# Reading a nanobody interface on an EthD family reductase

Our target is a bacterial EthD family reductase, or possibly one domain of it: MVRITVLYPAGEGKKFDHDYYVRKHMALVRQRLGKYGLVRTEVDKGVAGGAPGAPAPYVTAGHLYFNALADFQKGMGEHGKEIMADVPNYTNIQPQIQISEIIG

Our starting binder is this nanobody, numbered sequentially along its chain: QVQLVESGGGLVQAGGSLRLSCAASGSVSGIHEIGWYRQAPGKERELVAAIFTLFGVIYYADSVKGRFTISRDNAKNTVYLQMNSLKPEDTAVYYCAARLWTRRSYYWGQGTQVTVSS

Computed backbone of the complex, before any changes:
């Protein structure tokens, strides 16, 4: 099982619509990618950083869980344009991506 | 904050090939989407092919699938459109377009004319 983590950094002038992301964008992701081995999705809202009083480095994290990386790649090959084109509807933040194998 | 310069347009006979180039400069690291639109006289501007930089997602319009190939040379910040098996209906002004993560509107090049004669 792999997890695709999409991290949205905090910063000046950054905008993120959590309601749209949870209710619309991630629903779109599940509707289009559900048949390509998508196991579940999760959305995190940033609360704090690790040091006392530190602000959260990320306003949001989205997580997509797939049985295999190839399943994600196939789903994005078929539906990726629609999914990517929806991003400006909820954020102006360039995300950072990590793809992880779950080992614990 | 992004400047786009197209080249490679021209006159070609049906069945021929052309390769369009789009050199991007400025804030290129922030590009979310870059690709090609076209507009024939009296018609709306239509998306032909695009690369979304996240995950390397590529899109082609149905009318060009199998004939056109979009590619990107990241070292040169250049996007190419290889156009094979050209038809008279491919005649249009071709525009390079890019969208940054930070804004909803597109940056546009000046356009390059492609004319396919029968």
């Amino acid at each position: 099982m792999v997890r695709i983590t999409v991290l949205y950094p905090a910063g000046e002038g950054k905008k993120f619509d959590h309601d749209y992301y949870v209710r619309k964008h991630m629903a779109l992701v599940r509707q289009r990618l559900g048949k390509y081995g998508l196991v579940r999705t999760e959305v995190d809202k940033g609360v704090a950083g690790g040091a006392p009083g530190a602000p959260a480095p990320y306003v949001t994290a989205g997580h997509l869980y797939f049985n295999a990386l190839a399943d994600f790649q196939k789903g994005m090959g078929e539906h990726g344009k629609e999914i990517m084109a929806d991003v400006p509807n909820y954020t102006n933040i360039q995300p950072q991506i990590q793809i992880s194998e779950i080992i614990g | 904050q992004v400047q786009l310069v197209e080249s490679g347009g021209g006159l070609v006979q049906a069945g021929g090939s052309l390769r369009l180039s789009c050199a991007a400069s400025g804030s290129v690291s922030g590009i979310h989407e870059i690709g090609w639109y076209r507009q024939a006289p009296g018609k709306e501007r239509e998306l032909v092919a695009a690369i979304f930089t996240l995950f390397g997602v590529i899109y082609y319009a149905d009318s060009v699938k199998g004939r056109f190939t979009i590619s990107r040379d990241n070292a040169k910040n250049t996007v190419y459109l290889q156009m094979n098996s050209l038809k008279p209906e491919d005649t249009a002004v071709y525009y390079c377009a890019a969208r940054l993560w930070t804004r909803r509107s597109y940056y546009w090049g000046q356009g390059t004319q492609v004319t396919v004669s029968s």

Let's look at the site. The target's strands supply I4, V6 and I97, its helices supply F72, M76, G77, G80, K81, M84 and V87 through N89, and a loop runs from T91 to P95. The nanobody meets this surface with H32 in CDR1, with F52, L54, F55, V57 and Y59 in CDR2, and with W101 and R104 in CDR3.

Nothing here is measured in a lab: the structures are computed, and each effect is judged by how a model rates the interface. Every design is built on the best so far, the incumbent, and compared with it. Substitutions are always in the binder.

## 1. S29L/L54F/R99K

We begin with a substitution in each CDR. L54 rests on the target's M84, P95 and I97, while S29 only grazes target Q94 and R99 grazes target P88. The predicted effect is strongly negative, and the model cannot place the binder with confidence. A phenyl ring may be too bulky at 54, but the three substitutions cannot be separated.

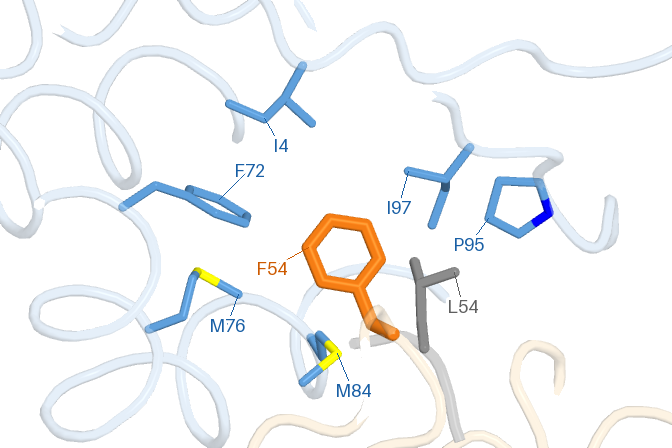
L54F beside target I4, F72, M76, M84, P95 and I97, with the old side chain gray, the new one orange and the target's residues blue. Here and below, any dashes link polar atoms that lie close in one sampled model; some don't hold up in repeat predictions, and the text doesn't count them.

## 2. G30N/L54V/Y59F

Here L54 shrinks, G30 gains a side chain at the edge of target Q94, and Y59, which lies against target K81, loses its hydroxyl. This design comes out behind in the prediction. V54 and F59 keep their predecessors' partners, but N30 finds no lasting contact, and the binder's V57 loses target M84. Perhaps valine fills the space less well, though any of the three could be responsible.

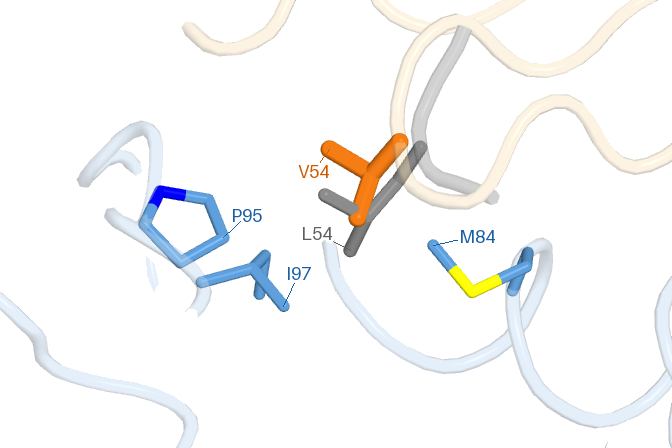
L54V with target M84, P95 and I97.

## 3. F52W

Now a single substitution enlarges the ring that sits against the target's K81 and M84. The calculation heavily disfavors it and settles on no reliable binding mode. One inference is that the indole does not fit among its present neighbours.

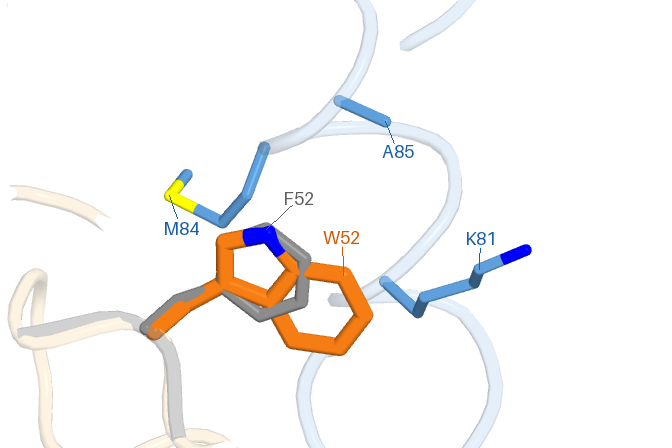
F52W, laid onto the earlier design's pose, near target K81, M84 and A85.

## 4. H32M/Y59W

H32 touches target M84 and hydrogen-bonds to its backbone, and Y59 leans on target K81. Replacing both is predicted to be helpful, so this pair becomes the incumbent.

M32 gives up the hydrogen bond but spreads across the target's M84, V87 and P88. W59 stays on K81, while the binder's F55 and V57 both lose M84. A flexible, nonpolar methionine plausibly suits that greasy patch, and an indole offers a broad face to the lysine's carbon chain. We cannot divide the credit between them.

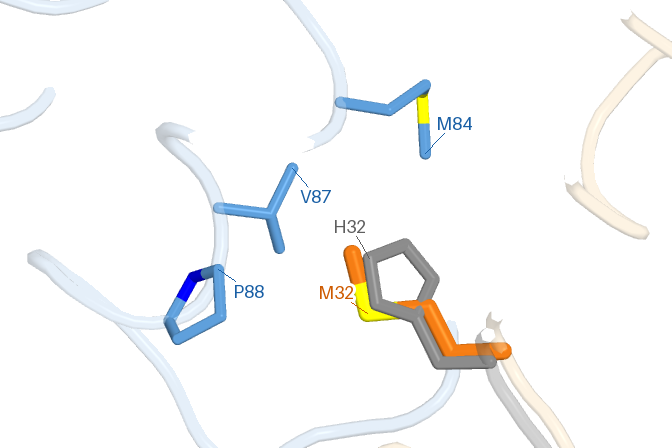
H32M with target M84, V87 and P88.

## 5. S29R/F52L/R104Q

In the incumbent, the backbone of S29 hydrogen-bonds to target Q94, and F52 contacts target K81 and M84. R104 lies over target P88 and hydrogen-bonds to its backbone and to target N89. The variant is a far poorer predicted binder, with no trustworthy pose. Losing the ring at 52 or the arginine's reach at 104 could each matter, as could the new charge at 29.

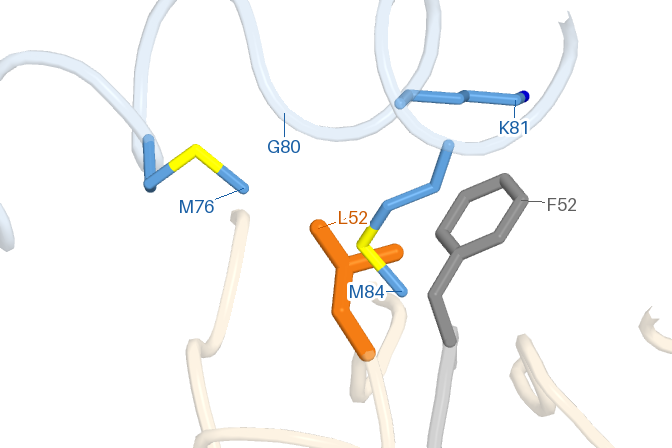
F52L among target M76, G80, K81 and M84.

## 6. F52W

We return to F52, still against target K81 and M84, this time with M32 and W59 in place. Tryptophan falls far behind in the prediction, and the binder's position is again uncertain. If crowding is the trouble, the changes at 32 and 59 do not relieve it.

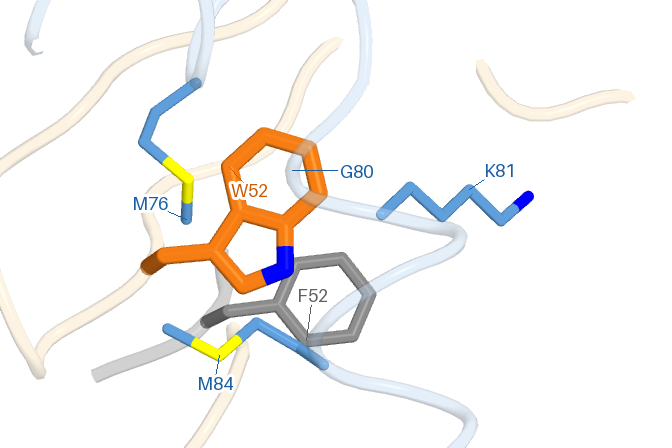
F52W beside target M76, G80, K81 and M84.

## 7. W59M/W101Y/R104L

W59 covers target K81, W101 spans the target's V87, I93, Q94 and P95, and R104 holds target P88 and N89. Exchanging all three is predicted to be very harmful, and no dependable complex emerges. The design sheds aromatic surface, and leucine cannot make arginine's side-chain hydrogen bonds. Either loss is a plausible cause.

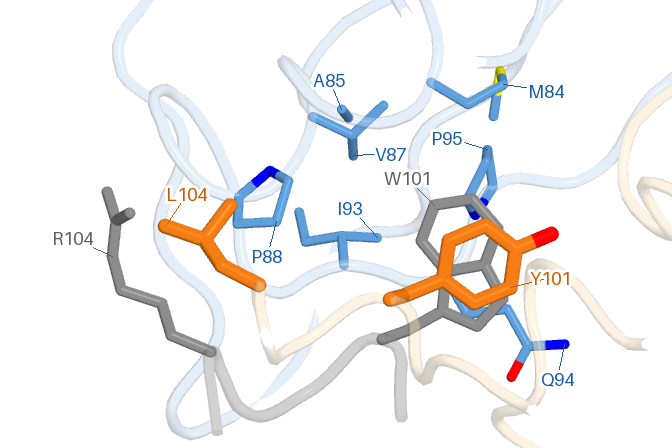
W101Y/R104L with target M84, A85, V87, P88, I93, Q94 and P95.

## 8. F52W/L54I/T102S

This design combines F52, on target K81 and M84, with nearby L54, on target M84, P95 and I97. It also trims T102, which just brushes target N92. The calculation favors it, and all three substitutions are carried forward.

W52 contacts K81 and M84, I54 keeps M84 and I97 but lets go of P95, and S102 stays at the fringe. Notice that the tryptophan so costly on its own is now accommodated. Isoleucine's different branching may make room for it, but the contacts do not establish that, and a role for S102 remains possible.

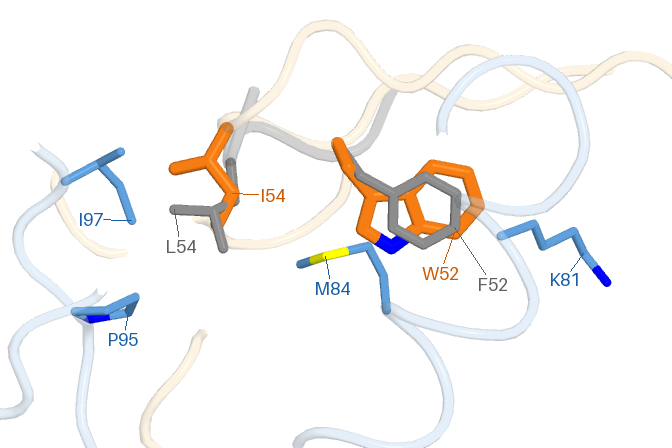
F52W/L54I with target K81, M84, P95 and I97.

## 9. W59I/R99L

Next, aliphatic side chains replace W59, on target K81, and R99, at the margin of target P88. The predicted effect is large and negative, and the model loses any clear placement. The missing ring at 59 might be responsible, or the loss of polarity at 99.

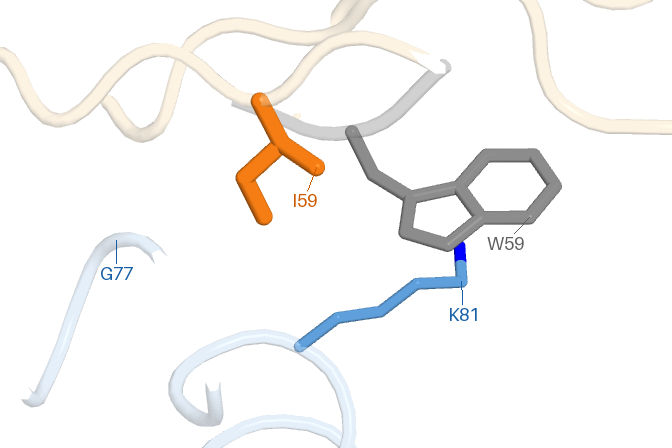
W59I near target G77 and K81.

## 10. R99L

Now R99, with its glancing contact to target P88, changes alone. This too is a much poorer predicted binder that cannot be reliably positioned. R99L is thus enough to account for the previous result, which leaves W59I unjudged. So light a contact does not explain the drop; perhaps a polar side chain here helps CDR3 hold its shape.

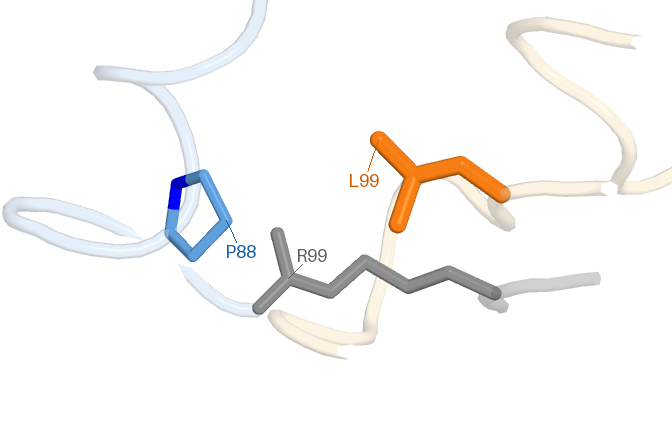
R99L beside target P88.

## 11. W52R/F55I/V57S

All of these lie in CDR2. W52 meets target K81 and M84, F55 reaches the target's I4, F72, M76 and I97, and V57 sits against target M76 and G80. The combination is strongly disfavored by the calculation, which yields no convincing pose. Probably too much nonpolar surface is gone, and an arginine next to the target's K81 could add charge repulsion.

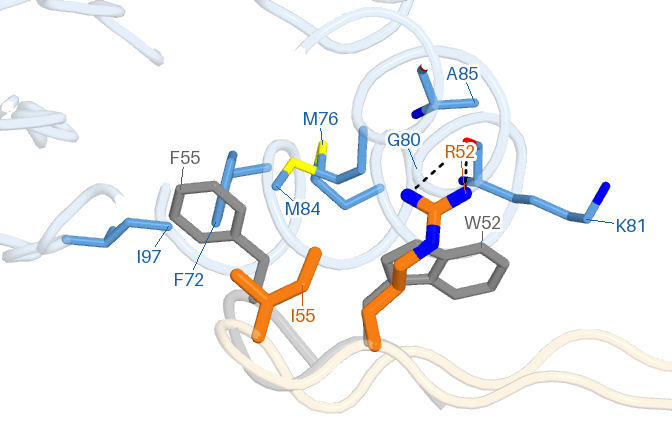
W52R/F55I with target F72, M76, G80, K81, M84, A85 and I97.

## 12. W52L/F55G

Here we remove the ring at 52, over target K81 and M84, and the entire side chain at 55, which occupies the pocket by target F72 and I97. The design comes out far behind in the prediction, its docking unresolved. Glycine would leave that hydrophobic pocket empty, although we cannot separate this from the smaller residue at 52.

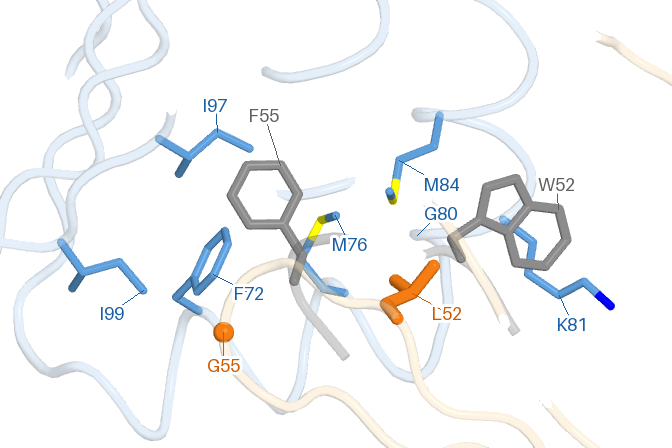
W52L/F55G with target F72, M76, G80, K81, M84, I97 and I99.

## 13. R104Q

This substitution isolates R104, which hydrogen-bonds to target N89 and to the backbone of target P88 while resting on that proline. The change is predicted to be severely harmful. Q104 keeps no consistent contact with the target. Glutamine can donate hydrogen bonds, but it is shorter and uncharged, so arginine's reach and guanidinium group seem to be what this spot needs.

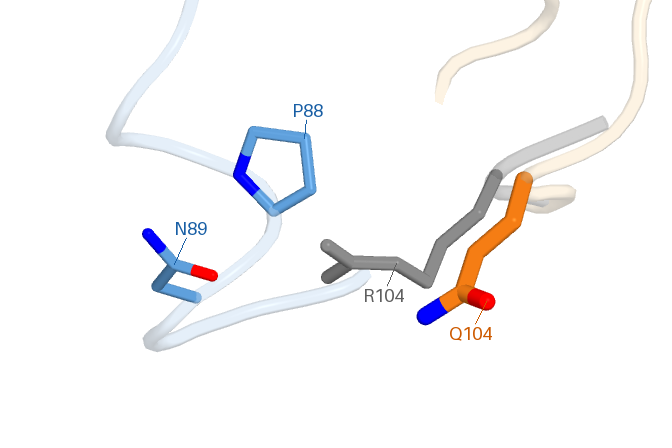
R104Q with target P88 and N89.

## 14. V57D

V57 nestles against the target's M76 and G80, and aspartate brings a charge there at a similar size. The predicted effect is sharply negative, with no well-defined complex. The likely cost is stripping water from a carboxylate to press it against a methionine and a glycine, which offer no countercharge.

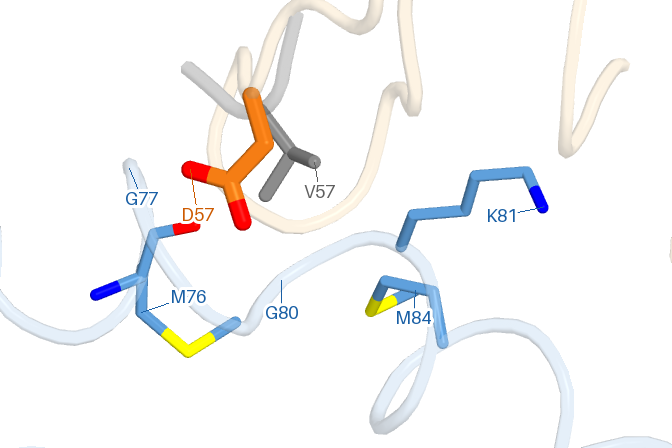
V57D, laid onto the earlier design's pose, near target M76, G77, G80, K81 and M84.

## 15. R99Q

Back at R99, on the outskirts of target P88, we try a neutral amide. The result is a better predicted binder, and it takes over as the incumbent. Q99 skims P88 just as arginine does, so the contacts do not explain the gain. Since leucine fares so badly, we might infer that hydrogen-bonding ability is useful here while positive charge is dispensable.

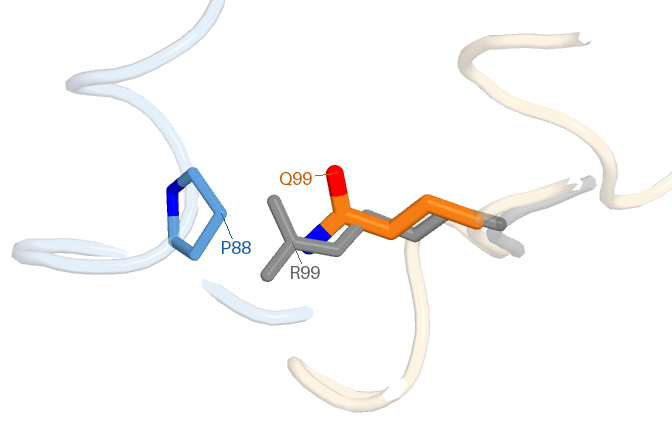
R99Q beside target P88.

## 16. G30H/F55W

G30 is only just in contact with target Q94, and F55 now sits among the target's I4, F72 and I97. Enlarging both is disfavored by the calculation. Yet H30 forms a hydrogen bond to Q94, and W55 adds target V6 and M76 to the existing partners. Added contacts need not mean a better fit: the indole may strain the pocket, or the loop may miss its glycine.

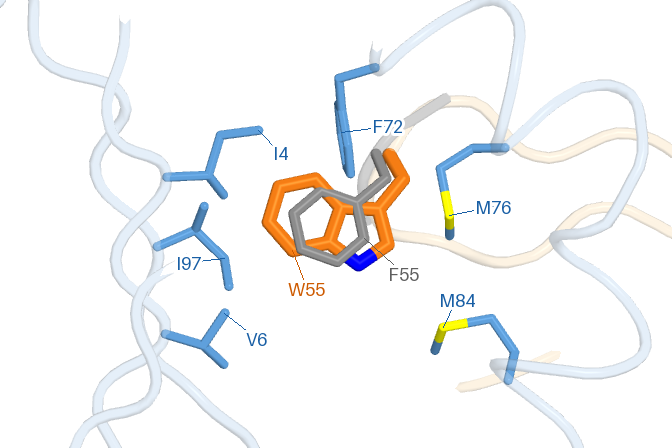
F55W among target I4, V6, F72, M76, M84 and I97.

## 17. G30P

This time G30, at the edge of target Q94, changes by itself, to rigid proline. The design comes out behind in the prediction. P30 does settle against Q94, but the binder's S29 loses its backbone hydrogen bond to that residue, and target M84 trades contact with the binder's W101 for F55. Glycine's flexibility may help position CDR1, which would also fit the designs with asparagine and histidine here.

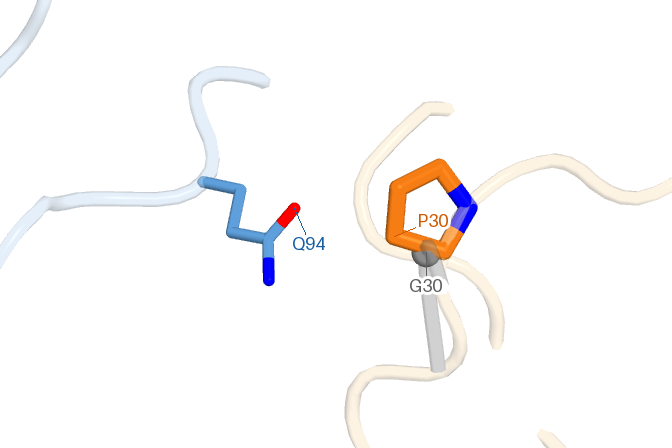
G30P beside target Q94.

## The resulting design and its lessons

The overall best is design 15, carrying H32M/F52W/L54I/Y59W/R99Q/T102S: QVQLVESGGGLVQAGGSLRLSCAASGSVSGIMEIGWYRQAPGKERELVAAIWTIFGVIWYADSVKGRFTISRDNAKNTVYLQMNSLKPEDTAVYYCAAQLWSRRSYYWGQGTQVTVSS

It comes out far ahead of the starting nanobody in the prediction, and its interface is modelled with confidence.

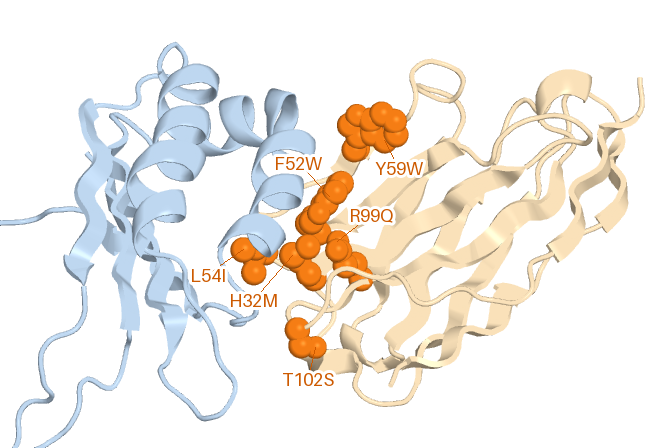
The whole final complex, with the target pale blue, the binder pale orange and the side chains that differ from the start as orange spheres.

So what does this target want? The predictions favor broad nonpolar cover around its M84, supplied by the binder's M32, W52, I54 and W101. M32 extends to target V87 and P88, and W101 to target V87, Q94 and P95. They favor phenylalanine at 55 in the pocket of target I4, F72 and I97, and a small nonpolar residue at 57 against target M76 and G80. Target K81 is flanked by the aromatic W52 and W59 and by framework L47. Many of these preferences rest on grouped substitutions, and tryptophan at 52 is favored only in the company of I54 and S102.

At the polar rim, the predictions favor arginine at 104 for target P88 and N89, glutamine at 99, and glycine at 30, which preserves the backbone hydrogen bond from S29 to target Q94. The clearest things to avoid, each disfavored on its own, are aspartate at 57, leucine at 99, glutamine at 104, proline at 30, and tryptophan at 52 without its accompanying substitutions.